Student: The target is a Knr4/Smi1-like domain-containing protein from Bacteroides: MEYLKLIEDKEGFVHWDGATEQEIEYAEQELGISFPLQYKTFLSQCGMCNWSDVCISGIAKDSEIISYPIIELTKEIQKQFQLSMDWIVLSYEVGEYLILYKIPVGNNLKDSSIWGDDVYWEDDTPHMSKPVKLYDSFMDYFKEFLKYSETES

The starting minibinder is: SLEKIIEAIIKKILEKGIAGFVINDLYFALILAGKNKDSEKAQKQKLSIIKEISELRKAIKAKGLPAKVKKEEVAPEIEEILEKILELKNQ

Predicted structure:
């Protein structure tokens, strides 16, 4: 499964250096979960990936202030929205939309489903609506993410 | 204050048309600056800034600013902005 091959011919995508096994294990420990294999493969190849302000959160280190590291983003959304520990946050269009990855407790998965949730504002406070399943797999989500290269120039 | 610095940064982004990467880095800088600050005042301040970052994102999207700018091409501007935020966090 070759995430880098899928983006190498597409303009506008930015990726980081791939994460090491130790960095991935650290993120799993910090979040109290086991990442599915498809996501670990993405982390090891890309670290994380952006197109403009749309991010697939992941791991990047070494002295740069970075967009959407998976540990900090997930912990912040868990705190702000009281999101359960069964989710990690792959993307946050700030104040508008969440992309969530469902990580069932006690599973050793190759993959899992991707969900979306509209954020709405009431009394100057943002709220989650109700997550809706968008994709059956991380690869399906990644393929849809690749389509951003077709929408702007 | 942190709020004033972030407001000045948002104004510069709108004036310069800087790429969308800055939106994510502003949000991340806010998370770092607000870490371990749980008071009601601190949380209201954080939500106000999140709302302004969300409106900035909408304004950038409405202008159709190019997403093709490489991260390396905007990194010095991002680093300078984020260093100012981090300096305020350490005060």

Where do they meet?

Tutor: The binder's second and third helices cover hydrophobic target residues, including Pro69, Leu73, Val94 and Trp121, among acidic ones such as Asp53, Glu76, Glu93 and Glu96. All structures and outcomes here are computed predictions, and real binding may differ. Each step mutates the working design, the best so far, and only improvements carry forward.

Student: What happens with lysine in place of Ile31, asparagine in place of Ile53 and tyrosine in place of Lys68?

Tutor: Predicted binding is much weaker, with no reliable placement of the binder. Ile31 in helix 2 originally touches target Glu76, and Ile53 in helix 3 covers target Val94, so losing hydrophobic packing may be responsible.

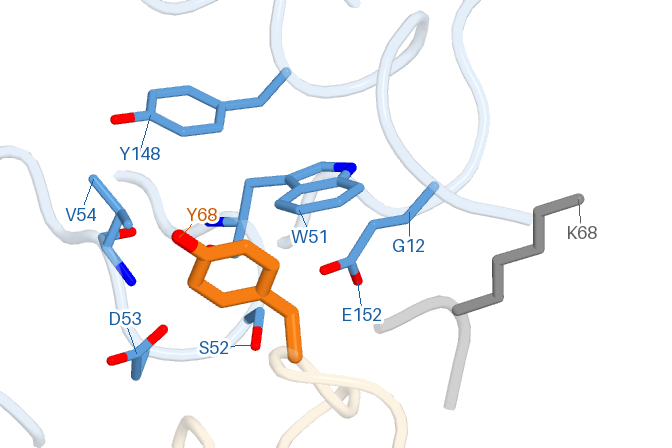
Tyrosine (orange) in place of Lys68 (gray), overlaid on the earlier pose near target Trp51 and Ser52 (blue). Throughout, dashed lines are the polar contacts of just the one model drawn; some don't hold up in repeat predictions, and the text doesn't count them.

Student: And leucine in place of Lys51, asparagine in place of Arg57, glycine in place of Lys58 and tyrosine in place of Ala67?

Tutor: This is predicted to bind far worse, and its pose is uncertain. The three positive side chains being removed form salt bridges with target Asp124, Asp53, Glu93 and Glu96. Glycine may also loosen helix 3.

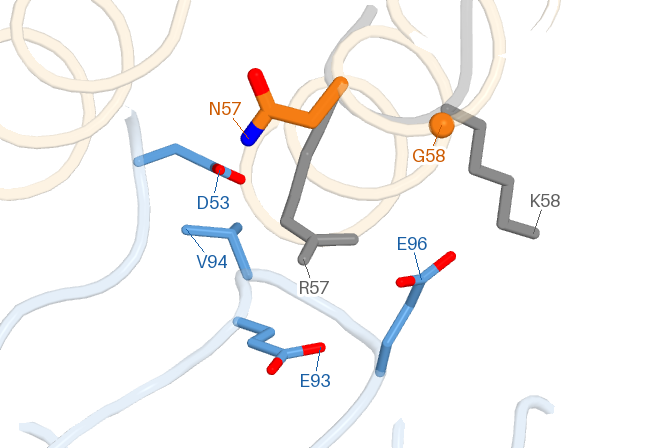
Asparagine in place of Arg57 and glycine in place of Lys58, overlaid on the earlier pose near target Glu93 and Glu96.

Student: What about lysine in place of Ile5, serine in place of Gly34 and tyrosine in place of Arg57?

Tutor: Predicted binding is much stronger, making this the working design. Tyr57 trades arginine's salt bridges for packing against target Glu93 and Glu96 and a hydrogen bond to Glu93. Binder Ser54 gains a hydrogen bond to target Glu96. Lys5 only grazes the target and Ser34 makes no lasting contact, though neither can be ruled out as a contributor.

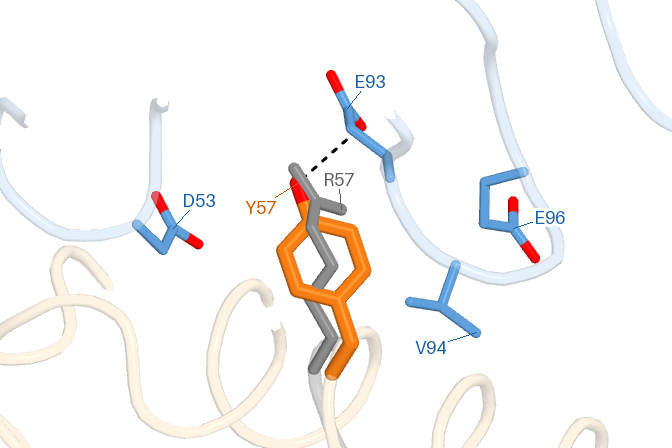
Tyrosine in place of Arg57, beside target Asp53, Glu93 and Glu96.

Student: Next, histidine in place of Lys5, tryptophan in place of Phe28, tyrosine in place of Leu32 and glutamate in place of Leu47?

Tutor: The variant is predicted to bind far worse. The binder shifts, position 28 leaves target Pro69 for Glu72 and Leu73, and position 47 loses target Pro126. The larger rings may fit poorly where helix 2 normally sits.

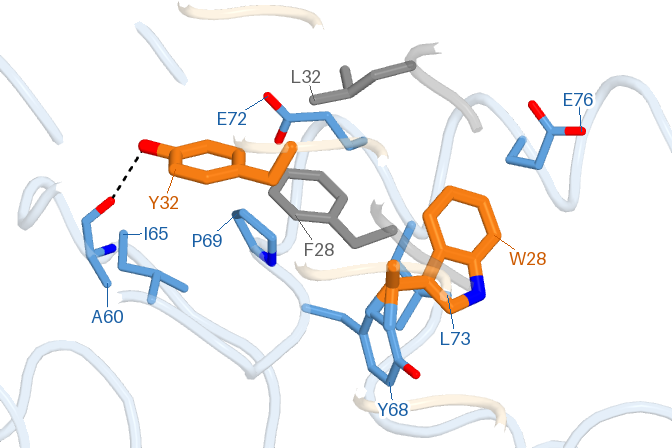
Tryptophan in place of Phe28 and tyrosine in place of Leu32, near target Pro69, Glu72 and Leu73.

Student: How about leucine in place of Lys51, tryptophan in place of Ile53, asparagine in place of Tyr57 and tyrosine in place of Lys58?

Tutor: Much weaker binding is predicted. Helix 3 still rests on target Trp121 and Val94, but its salt bridges to Asp124 and Glu96 disappear. Packing alone may not compensate on so acidic a surface.

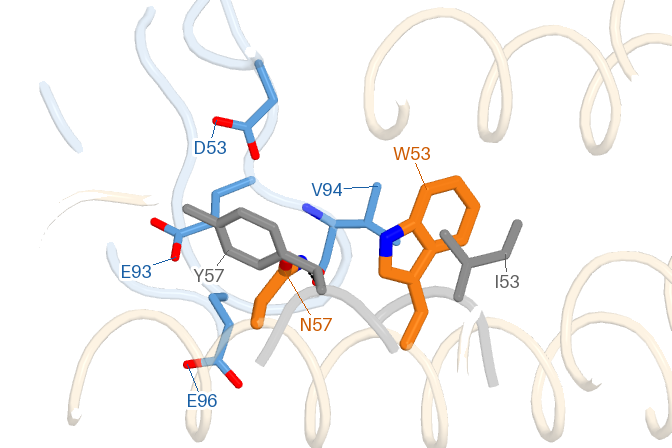
Asparagine in place of Tyr57 and tryptophan in place of Ile53, near target Glu93 and Val94.

Student: And leucine in place of Phe21, lysine in place of Phe28, asparagine in place of Leu32 and arginine in place of Lys58?

Tutor: Predicted binding is far weaker. The pose moves, and positions 28, 32 and 58 lose target Pro69, Glu72 and Glu96, respectively. Making helix 2's hydrophobic face polar probably helps unseat it.

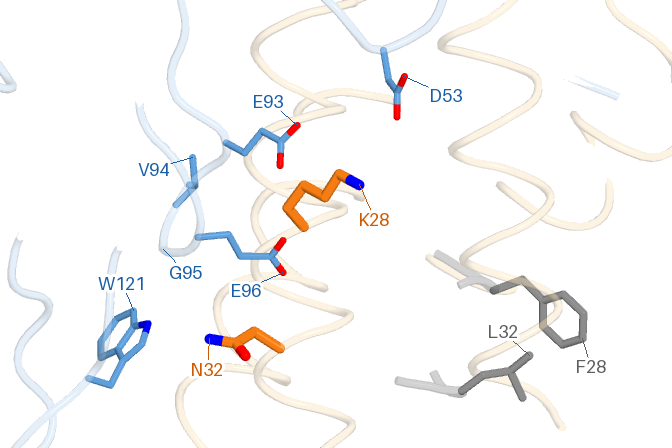
Lysine in place of Phe28 and asparagine in place of Leu32, with the old binder overlaid on the new pose and target Val94 and Trp121 shown.

Student: What of histidine in place of Ile31 and arginine in place of Lys35?

Tutor: Predicted binding is about the same, so neither is kept. His31 adds hydrogen bonds to target Tyr68 and Glu76, while loop position 35 loses its salt bridge to target Glu72. These changes may cancel.

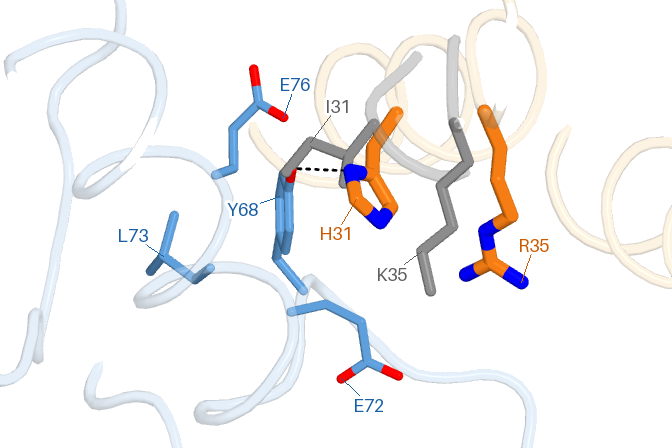
Histidine in place of Ile31 and arginine in place of Lys35, near target Tyr68, Glu72 and Glu76.

Student: Then phenylalanine in place of Tyr27 and asparagine in place of Leu65?

Tutor: This is predicted to bind better and becomes the working design. Phe27 keeps the ring's contacts with target Leu73, Tyr92 and Val94, a hydrophobic patch that may prefer having no hydroxyl against it. Loop residue Asn65 gives up packing on target Trp51, and binder Lys61 gains a salt bridge to target Glu96. Either mutation could account for the gain.

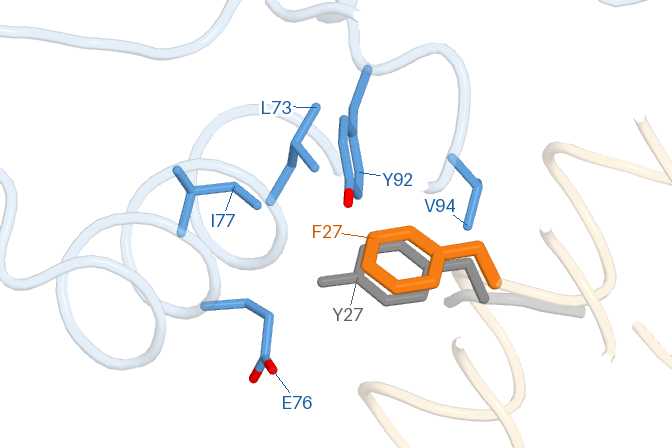
Phenylalanine in place of Tyr27, beside target Leu73, Tyr92 and Val94.

Student: What about glutamate in place of Asp25 and aspartate in place of Asn36?

Tutor: Predicted binding is essentially unchanged, and the working design stays. Neither position holds a contact with the target before or after.

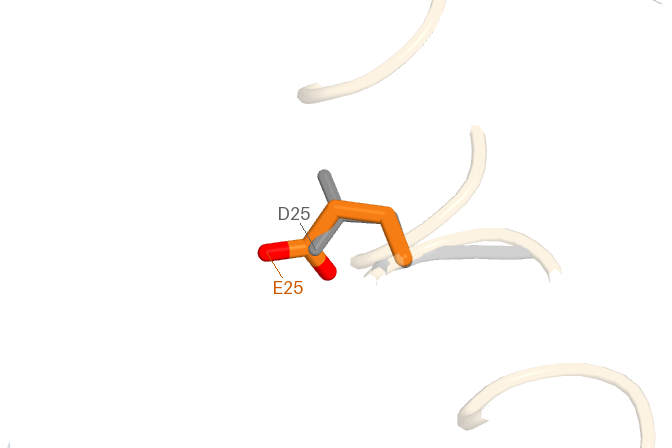
Glutamate in place of Asp25, with no target residue close enough to show.

Student: And methionine in place of Phe28 with isoleucine in place of Lys61?

Tutor: That pair is predicted to bind much worse. The binder docks differently, without Phe28's packing around target Pro69 or Lys61's salt bridge to target Glu96. Either contact may help set its orientation.

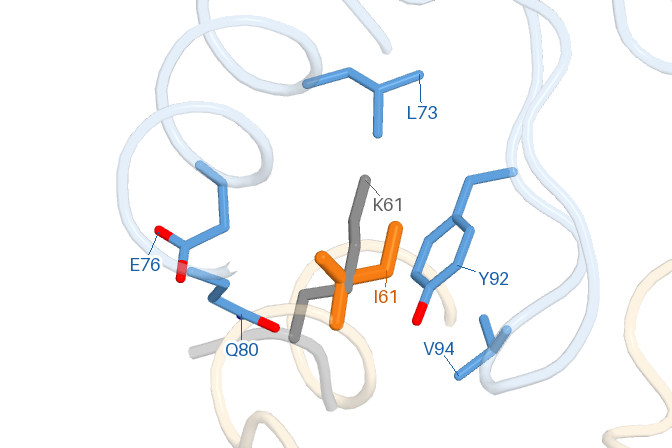
Isoleucine in place of Lys61, near target Glu76, Gln80 and Tyr92, with the old binder overlaid on the new pose.

Student: How about methionine in place of Ile31, valine in place of Leu32, threonine in place of Asp38 and glutamate in place of Lys58?

Tutor: Predicted binding is much weaker. Met31 adds a contact with target Leu73, but Val32 and Thr38 lose target Glu72 and Lys79. Glu58 puts a negative charge beside target Glu96, which likely repels it.

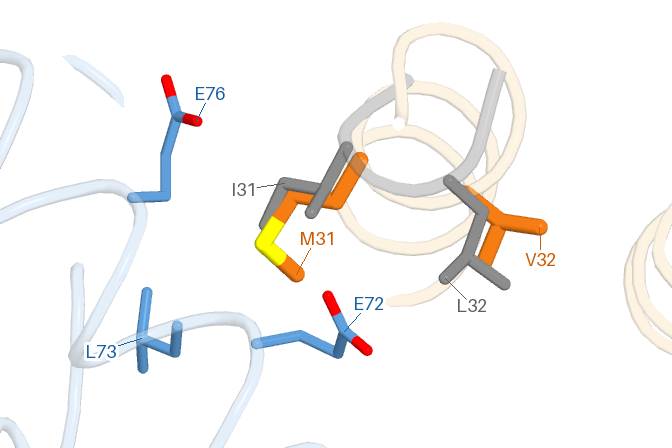
Methionine in place of Ile31 and valine in place of Leu32, near target Glu72, Leu73 and Glu76.

Student: What follows from asparagine in place of Gly20 and tyrosine in place of Asn24?

Tutor: Little changes in predicted binding, so neither carries forward. Both helix 2 positions lose hydrogen bonds to the backbone of target Asp53. Asn20 bonds to target Ser52 instead and Tyr24 lies against target Cys55 and Pro69, apparently an even trade.

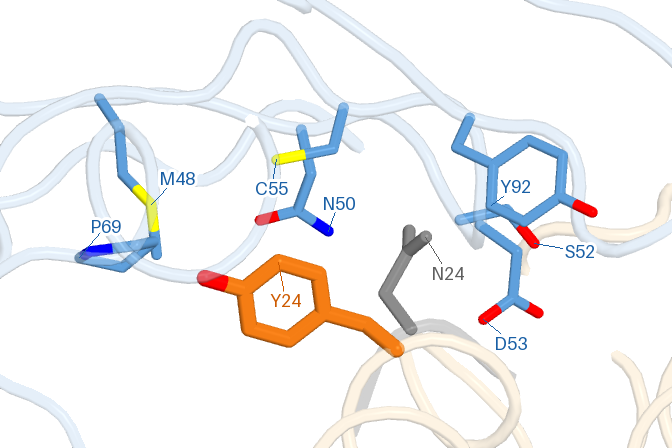
Tyrosine in place of Asn24, near target Asp53, Cys55 and Pro69.

Student: And valine in place of Lys12 with tyrosine in place of Asn65?

Tutor: This is predicted to bind worse. Tyr65 reaches target Trp51, but Val12 loses lysine's faint contacts with target Trp16 and Asp62. Salt bridges rearrange elsewhere, and the contacts offer no clear cause.

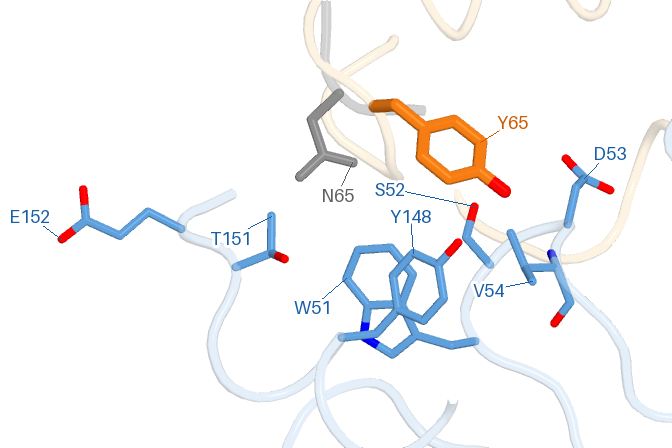
Tyrosine in place of Asn65, near target Trp51, Thr151 and Glu152.

Student: Next, threonine in place of Asn24, threonine in place of Asp38 and asparagine in place of Lys61?

Tutor: Far weaker binding is predicted. Position 24 loses its hydrogen bond to the backbone of target Asp53, and the salt bridges to target Lys79 and Glu96 go too. A new hydrogen bond from Asn61 to target Asp53 seems insufficient to replace them.

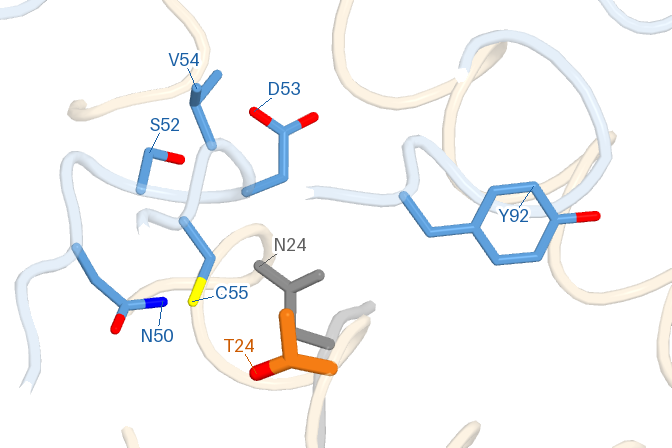
Threonine in place of Asn24, near target Asn50, Asp53 and Cys55.

Student: What about glutamine in place of Phe21, glutamate in place of Asn24 and aspartate in place of Phe28?

Tutor: Predicted binding is much weaker, and no dependable pose emerges. The mutations remove the rings covering target Val14 and Pro69 and add negative charge facing an acidic protein, both plausible costs.

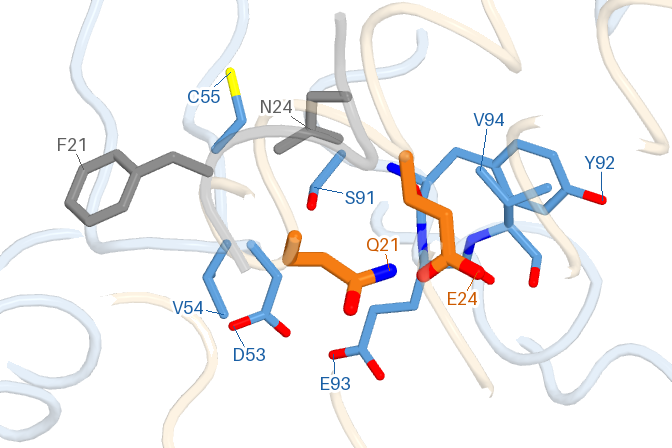
Glutamine in place of Phe21 and glutamate in place of Asn24, overlaid on the earlier pose near target Asp53, Cys55 and Tyr92.

Student: And tyrosine in place of Asp38, glutamate in place of Ile50, arginine in place of Tyr57 and threonine in place of Lys58?

Tutor: Predicted binding is stronger, so all four enter the working design. Glu50 keeps the packing on target Trp121 and adds hydrogen bonds to target Gln80 and Tyr92. Arg57 restores salt bridges to target Asp53, Glu93 and Glu96. These gains may outweigh the contacts with target Lys79 and Glu96 that positions 38 and 58 give up.

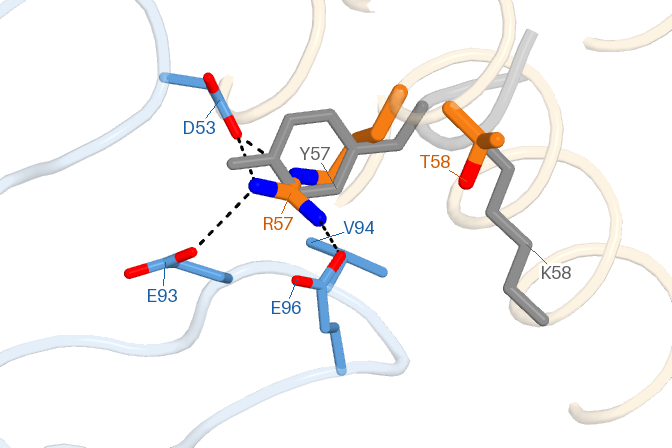
Arginine in place of Tyr57 and threonine in place of Lys58, near target Asp53, Glu93 and Glu96.

Student: How about isoleucine in place of Phe27 and arginine in place of Lys61?

Tutor: This is predicted to bind about equally well and is not kept. Ile27 loses target Tyr92 but still covers Val94, while position 61 moves its salt bridge from target Glu96 to Asp53. Preserving each position's chemistry may be enough.

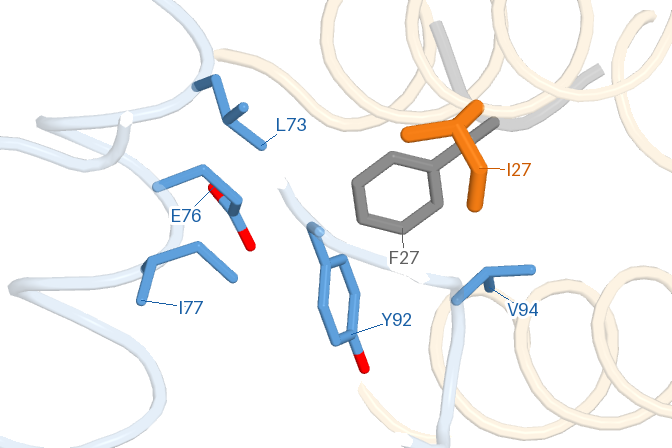
Isoleucine in place of Phe27, beside target Leu73, Tyr92 and Val94.

Student: And glutamine in place of Phe27, arginine in place of Lys46 and lysine in place of Pro66?

Tutor: The result is predicted to bind far worse. Gln27 bonds to the backbone of target Tyr92 but brings a polar group onto a hydrophobic patch. Arg46 loses lysine's salt bridge to target Glu76 and hydrogen bond to Gln80. In the loop, Lys66 gains a salt bridge to target Asp53, though losing proline may cost rigidity.

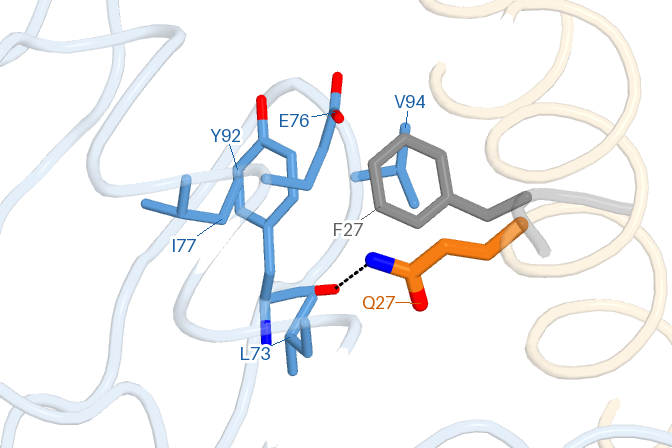
Glutamine in place of Phe27, beside target Leu73, Tyr92 and Val94.

Student: Which design comes out best overall?

Tutor: The working design from the step that introduces Glu50, predicted to bind far better than the start: SLEKKIEAIIKKILEKGIAGFVINDLFFALILASKNKYSEKAQKQKLSIEKEISELRTAIKAKGNPAKVKKEEVAPEIEEILEKILELKNQ

It carries Lys5, Phe27, Ser34, Tyr38, Glu50, Thr58 and Asn65, with position 57 back to its original arginine.

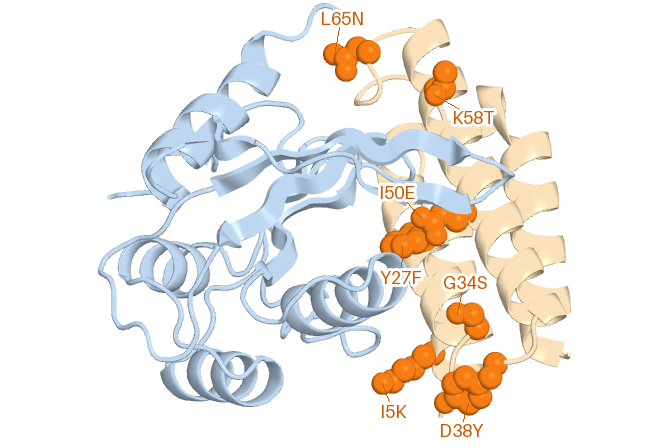
The final complex, with the target pale blue, the binder pale orange and side chains that differ from the start as orange spheres.

Student: So what does this target want from a binder?

Tutor: The mutations come in groups, so individual roles are inferences. On helix 2, the predictions favor a hydrophobic face: Phe21 against target Val14, phenylalanine or isoleucine at 27 against target Val94, and Phe28 against target Pro69. Every step replacing Phe28 disturbs the pose and gives much weaker predicted binding. Binder Gly20 and Asn24 hydrogen-bond to the backbone of target Asp53, although other contacts can substitute.

On helix 3, they favor Leu47 against target Pro126 and Ile53 against target Val94, with positive charges meeting the target's acids: Lys46 at Glu76, Lys51 at Asp124, Arg57 among Asp53, Glu93 and Glu96, and lysine or arginine at 61. Tyrosine also suits 57, and glutamate fits at 50, where target Gln80 and Tyr92 offer hydrogen bonds.

The predictions argue against making the aromatic anchors polar, removing several of helix 3's positive charges together, or placing an acid beside target Glu96.